# Fitting a nanobody to a Fibrella peptidylprolyl isomerase

This site poses a problem of mixed chemistry: aromatic and aliphatic side chains lie among aspartates and an arginine, mostly on loops and strands. A binder has to cover nonpolar surface while leaving nearby charges either paired or in water. The target is a peptidylprolyl isomerase from Fibrella, possibly a single domain of it, and the binder is a nanobody. All structures and binding effects described here come from computation, not measurement.

Target sequence: MYLPDGTIHEIDSSETIIDVGGNATLVLMYSRVTNNNVVYTDSTAILEIQSLYRMLKNGYNFHDLAVKYSQDPGSYKSGGTLKPSTTDDYVPEFRSAVLALTKDGISRPFKTDFGYHIVQLVGVKEGLYTARHILLRVD

Starting nanobody: QVQLQESGGGLVQPGGSLRLSCAASGSDFRSSIVGWYRQAPGKQREPVAISRFPTRTRYAEPVKGRFTISRDNAQNKVYLQMNSLKPEDTAVYYCWLREFLRRKPSWGQGTQVTVSS

The two are predicted to dock like this:
């Protein structure tokens, strides 16, 4: 479910927080649908990804947050789950974040060329890392 | 894996226009960074234009205002509209794609653009 085709959104609006059943409410000014057409600046993405990180630390379900808020069209519907990987071909920041985790560990927010992420290591089997992530894209 | 096929190159007079097209297959195109590089004879391959979702584009300084990159995510195509062409623009133009989260790009075979009177 997507907002209109990526036309400019005013992220500086007072309604940038959507209610996820906790201490924070995320409200999208121009849509009743989730995350995928919200356009972040770097500063608004930082605030939002930090809010998601706090929700995760407070026990919110990673799968549910990824479905609602992740802007990775290839993984959001599956709770952010990525194909198993040796990590060698990942961008350096993502690879480093995955390799720093133990099973079920959740990273702090970090940036790549694609935007801001939080990643969780789901498991490692035969040298293949299965991770899931939440992505907020920066224009 | 990812396959890229360029088209639209050719011979054109100075001041003319060409539109390059690149068809991509085997990737999640919407999430990929896509663009164009060029290589003139005796020179290193250099970036020309880059497009990333949702609307971010960047241009090399010599082509700003003359070239426009665009993409069609439904058809997995990226385009380069080249206007006000100069002899300095003569090069092989390569389509280029880096898949989501991947370090290493994929390259097309290139299409020759020649600008001469």

Numbering runs sequentially along each chain and follows no antibody scheme. CDR1, CDR2 and CDR3 are the nanobody's binding loops, and every swap is in the nanobody. Each variant is made from and compared with the current lead, initially the starting design. Swaps come in pairs, so their individual effects usually remain uncertain.

## Phe100Arg and Lys104Thr

In CDR3, Phe100 rests against target Asp72, Phe114, His133 and Leu135, while Lys104 only grazes target Asp89. The variant performs about the same in silico and is not kept. Arg100 forms a salt bridge with Asp72, and Thr104 hydrogen-bonds to Asp89. These polar gains may offset the lost aromatic packing.

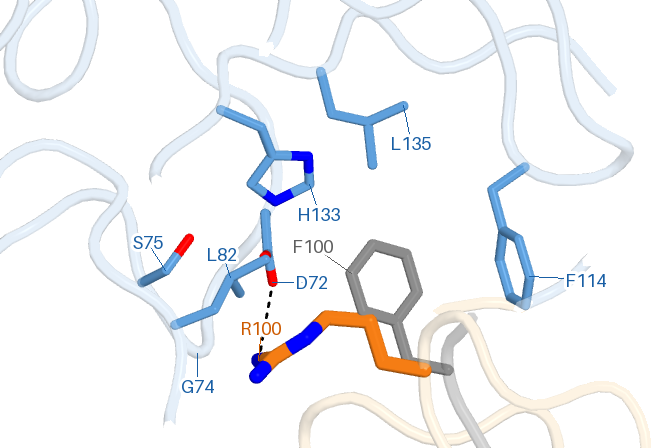
Phe100Arg, with the old side chain in gray, the new one in orange and target residues, including Asp72, Phe114 and Leu135, in blue. Only one of the repeated predictions is pictured each time, with dashes for its possible hydrogen bonds; only those that persist from model to model count as bonds in the text.

## Phe53Leu and Phe100Ser

Phe53 in CDR2 lies against target Arg137, and Phe100 covers the patch around target Phe114. Replacing both is predicted to diminish binding. No reliable pose emerges, so new contacts cannot be described. Removing two rings at once plausibly leaves too little packing surface.

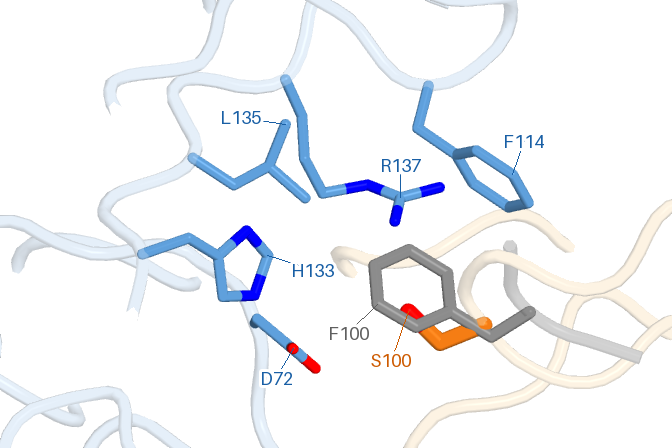
Phe100Ser, shown with target Asp72, Phe114, His133 and Leu135.

## Arg58Asn and Phe100Ile

Arg58 in CDR2 has no lasting contact with the target, whereas Phe100 touches the Phe114 patch. This variant is predicted to bind better and becomes the current lead. Ile100 meets target Asp72, Phe114, Leu135 and Arg137, while Asn58 stays clear. Binder Arg30 and Ser31 now reach target Pro73, though binder Arg52 loses a hydrogen bond to the target's Asp113 backbone. A compact, branched hydrocarbon may fit this patch well, but a contribution from Asn58 cannot be excluded.

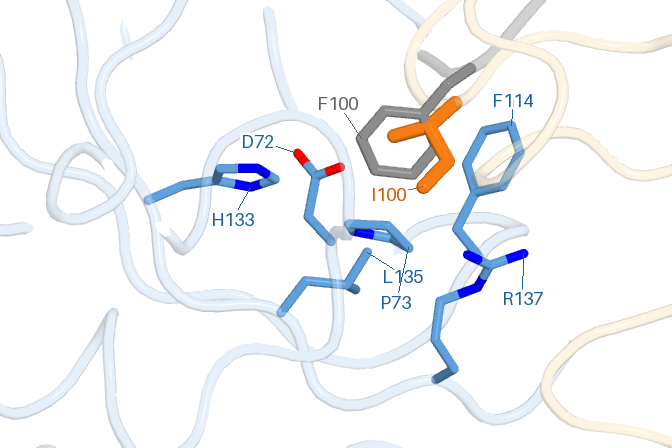
Phe100Ile beside target Asp72, Phe114, Leu135 and Arg137.

## Ser31Ile and Phe53Tyr

Ser31 in CDR1 touches target Pro73 and makes a backbone hydrogen bond to Arg137. Phe53 contacts target Asn36, Gln71 and Arg137. Predicted binding is essentially unchanged, and the lead stands. Ile31 has no steady partner, while Tyr53 stays on Arg137 and hydrogen-bonds to the Asn36 backbone. Binder Asp28 and Arg30 gain salt bridges to target Lys83 and Asp72, respectively, perhaps balancing lost packing.

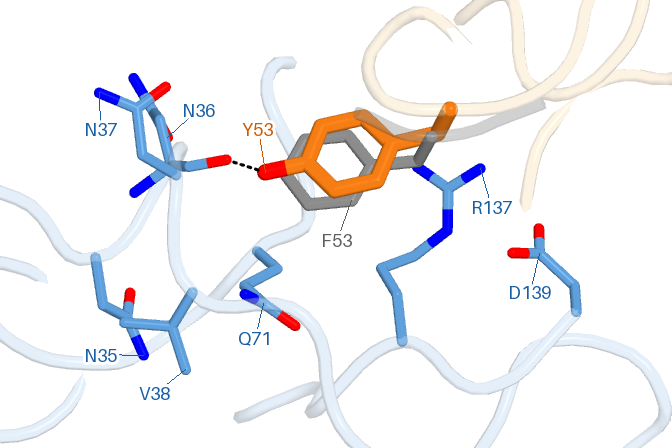
Phe53Tyr near target Asn36, Gln71 and Arg137.

## Leu101Phe and Arg103Gln

In CDR3, Leu101 nestles among target Leu82, Tyr90, Phe94 and His133, its backbone bonded to that of Val91. Arg103 lies along target Asp89, Tyr90 and Pro92 and hydrogen-bonds to the backbones of Asp88 and Asp89. The pair underperforms in silico. Phe101 keeps the same partners, while Gln103 loses the Asp88 bond and gains one to the Tyr90 backbone. The ring may crowd its pocket, or the positive charge may be missed beside the aspartates.

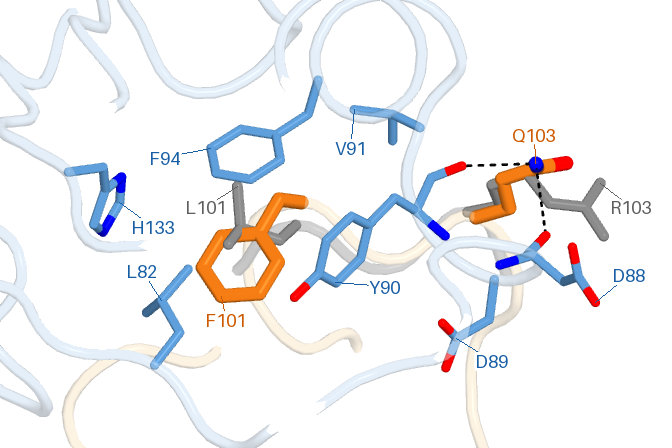
Leu101Phe and Arg103Gln with target Asp88, Asp89, Tyr90 and Phe94.

## Arg56Val and Arg103Phe

Arg56 in CDR2 hydrogen-bonds to the backbone of target Tyr40, and Arg103 follows the target's Asp88 to Pro92 stretch. Together the swaps are computed to be unfavorable. The pose shifts, and Val56 merely brushes target Arg137 and Asp139. Phe103 keeps the Asp89 backbone bond and touches target Tyr2, but leaves Asp88, Tyr90 and Pro92. Neither side chain can donate a hydrogen bond as arginine does, a likely cost.

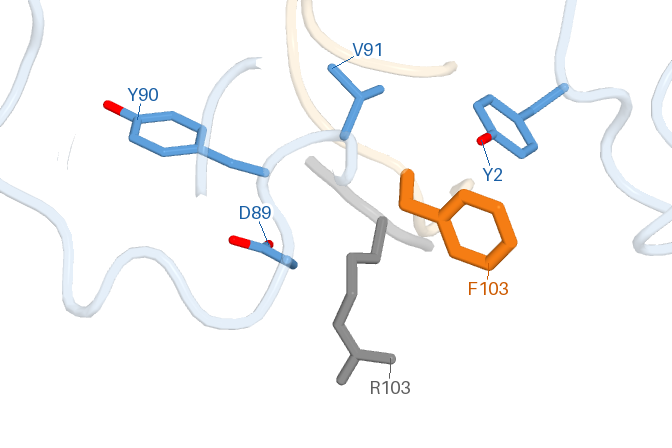
Arg103Phe near target Tyr2, Asp89 and Tyr90, with the old binder overlaid on the new pose.

## Asp28Gln and Arg98Leu

Asp28 in CDR1 sits close to the like charge of target Asp72. Arg98 in CDR3 forms a salt bridge with target Asp113 and leans on Phe114. The variant is predicted to bind worse. Gln28 hardly reaches the target, and Leu98 retains only the Phe114 contact. Losing the salt bridge probably outweighs any relief of repulsion.

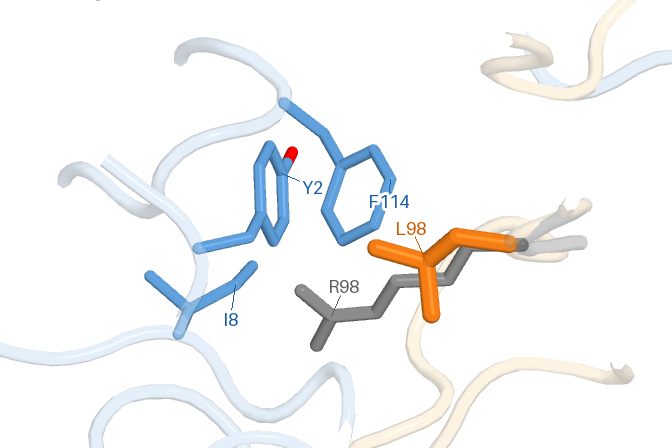
Arg98Leu near target Tyr2, Ile8 and Phe114, with the old binder overlaid on the new pose.

## Ile33Val and Arg103Lys

Ile33 in CDR1 contacts target Phe114 and Asp139, while Arg103 bonds to the backbones of target Asp88 and Asp89. These conservative swaps are computed to be roughly neutral and are not carried forward. Val33 loses both partners, but Lys103 preserves both bonds while giving up target Pro92. Unlike glutamine and phenylalanine, lysine retains the charge, which may explain why it is tolerated.

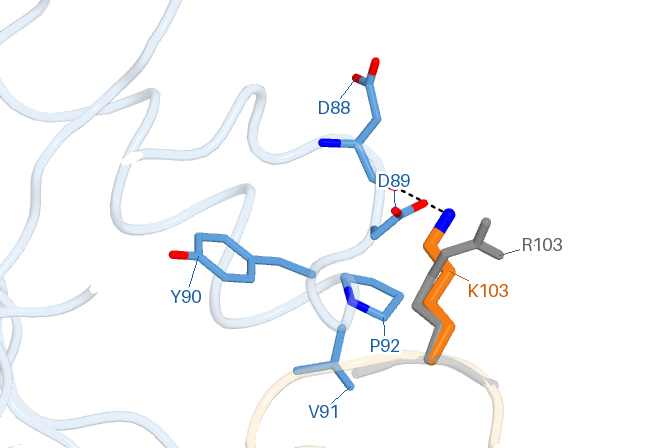
Arg103Lys along target Asp88, Asp89, Tyr90 and Pro92.

## Pro54Glu and Arg102Lys

Pro54 in CDR2 touches target Val39, and Arg102 in CDR3 pairs with target Asp89. The combination outperforms the current lead in silico and replaces it. Lys102 keeps the salt bridge and adds packing against target Tyr90, while Glu54 finds no steady partner. Binder Ser31 now hydrogen-bonds to target Asp72 and the Gly74 backbone, and binder Arg52 regains its Asp113 backbone bond. Lysine may fit more snugly, or removing proline may let CDR2 settle differently.

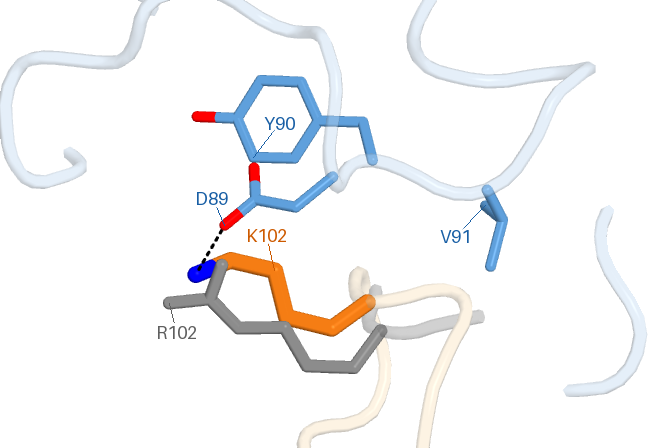
Arg102Lys beside target Asp89, Tyr90 and Val91.

## Asp28Tyr and Arg52Asn

Asp28 remains near target Asp72. Arg52 in CDR2 bonds to the target's Asp113 backbone, lies on Phe114 and forms a salt bridge with Asp139. These swaps are predicted to diminish binding. Tyr28 gains contacts with target Gly74 and Lys83, but Asn52 manages only a hydrogen bond to Asp139. Binder Arg56 also ends up near the like charge of target Arg137. Asparagine seems to lack the reach and charge this position needs.

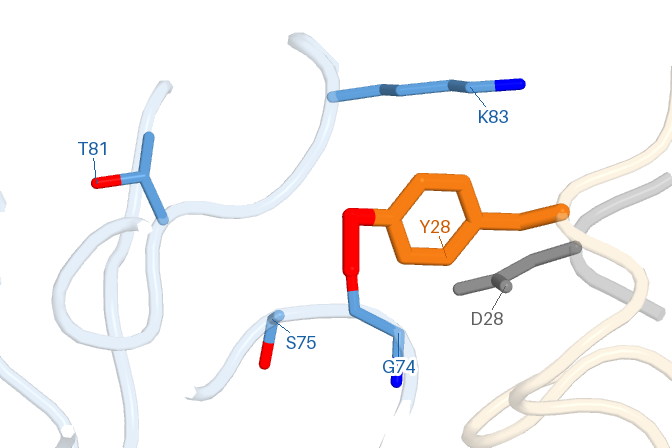
Asp28Tyr near target Gly74, Ser75 and Lys83.

## Asp28Gly and Arg52Ser

The same positions change again: Asp28 beside target Asp72, and Arg52 spanning target Asp113, Phe114 and Asp139. The result underperforms in silico. Gly28 makes no lasting contact, and Ser52 only skims target Arg137. The loss of Arg52 is a plausible shared cause, although both variants also remove Asp28.

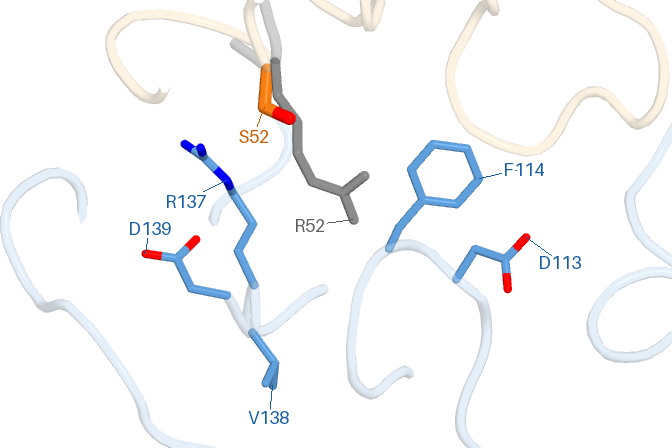
Arg52Ser with target Asp113, Phe114, Arg137 and Asp139.

## Arg56Tyr and Arg98Asp

In the current lead, Arg56 forms a salt bridge with target Asp139, and Arg98 forms one with target Asp113. This variant is predicted to bind far worse, and no dependable pose is found. The swaps remove both charge pairs, and Asp98 would presumably repel Asp113.

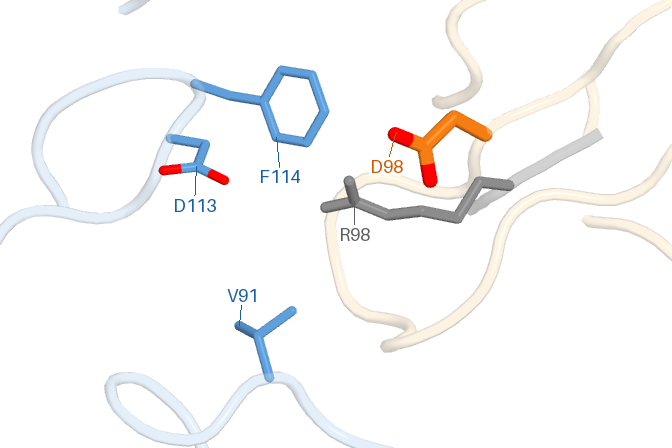
Arg98Asp, shown with target Val91, Asp113 and Phe114.

## Arg52Ser and Phe53Pro

Arg52 links target Asp113, Phe114 and Asp139, while Phe53 lies against target Pro73, Phe114 and Arg137. The pair is computed to be strongly unfavorable. In a shifted pose, Ser52 scarcely meets the target, and Pro53 touches Pro73 and makes a backbone hydrogen bond to Arg137. The drop exceeds that of Arg52Ser with Asp28Gly, suggesting an added cost from losing the aromatic ring or constraining the loop.

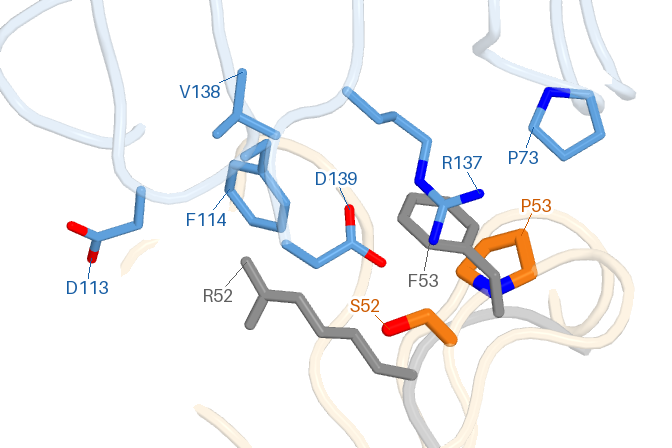
Arg52Ser and Phe53Pro near target Pro73, Phe114, Arg137 and Asp139.

## Thr55Asp and Thr57Ile

Neither of these CDR2 threonines contacts the target consistently. Swapping them is predicted to boost binding, and the variant becomes the current lead. The pose shifts, with Asp55 touching target Tyr30 and forming a salt bridge with Arg137. Ile57 remains unengaged, and binder Arg52 loses its Asp113 backbone bond. The new charge pair is the likeliest explanation, though Ile57 could act indirectly.

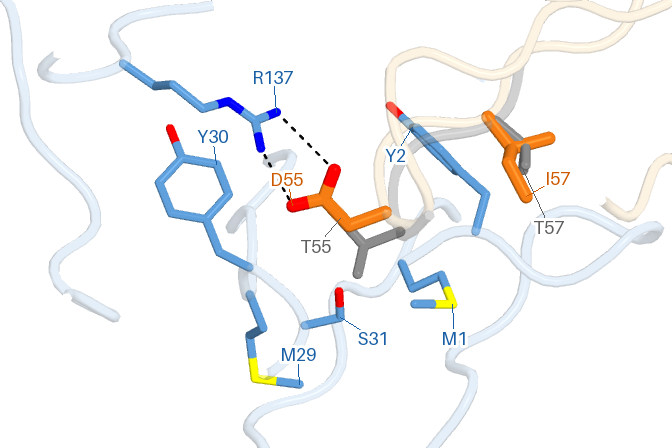
Thr55Asp and Thr57Ile with target Tyr30 and Arg137, the old binder overlaid on the new pose.

## Phe53Tyr and Leu101Asp

Phe53 rests on target Pro73 and Arg137, and Leu101 fills the pocket of target Leu82, Tyr90, Phe94 and His133. The variant underperforms by a wide margin in silico. Although the pose moves, Tyr53 keeps both partners. Asp101 retains its backbone bond to target Val91 but loses Leu82 and His133. Since Tyr53 appears in an earlier neutral variant, the chief suspect is the carboxylate, which is costly to strip of water in a nonpolar pocket.

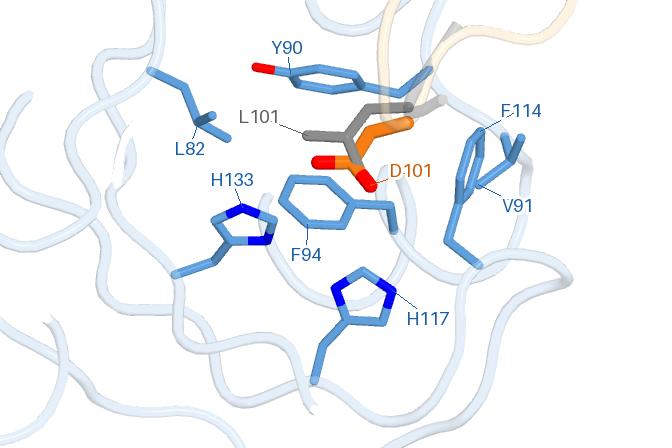
Leu101Asp among target Leu82, Tyr90, Phe94 and His133.

## Arg52Pro and Arg56Lys

Both arginines form salt bridges with target Asp139. Arg52 also touches target Phe114, and Arg56 bonds to the Asp139 backbone. Predicted binding is greatly diminished. The pose shifts, Pro52 only grazes target Arg137, and Lys56 has no stable contact. Proline may distort CDR2, so this pair cannot show whether lysine alone would serve.

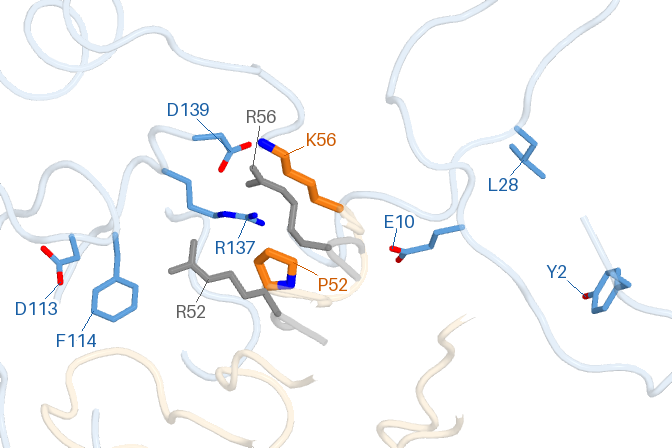
Arg52Pro and Arg56Lys with target Phe114, Arg137 and Asp139.

## The resulting design and the target's preferences

The best design overall carries Pro54Glu, Thr55Asp, Thr57Ile, Arg58Asn, Phe100Ile and Arg102Lys. It is predicted to bind far better than the starting nanobody, and its interface is modelled with confidence.

Final nanobody: QVQLQESGGGLVQPGGSLRLSCAASGSDFRSSIVGWYRQAPGKQREPVAISRFEDRINYAEPVKGRFTISRDNAQNKVYLQMNSLKPEDTAVYYCWLREILKRKPSWGQGTQVTVSS

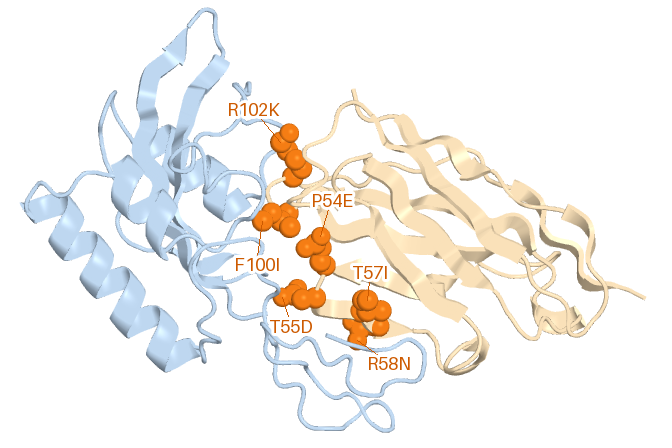
The final complex, with the target in pale blue, the binder in pale orange and side chains that differ from the start as orange spheres.

In CDR3, the predictions favor aliphatic side chains on the target's nonpolar surfaces: Ile100 against Phe114, and Leu101 in the pocket of Leu82, Tyr90, Phe94 and His133. Binder positions 101 and 103 also pair their backbones with target Val91 and Asp89. Positive side chains suit this acidic edge, with lysine at 102 and arginine or lysine at 103.

In CDR2, they favor Arg52 and Arg56 facing target Asp139, Asp55 opposite target Arg137, and an aromatic ring at 53 against target Pro73 and Arg137. From CDR1, Ser31 bonds to target Asp72 and Gly74, and Ile33 adds packing on Phe114, though both appear more replaceable. Binder Arg98 seems worth keeping, even though its salt bridge is not among the final steady contacts.

With the caution that every swap has a partner, the predictions argue against shortening Arg52, neutralizing positions 98 or 103, and placing proline at 52 or 53. They also disfavor an acid at binder position 98, near target Asp113, or at 101, inside the nonpolar pocket.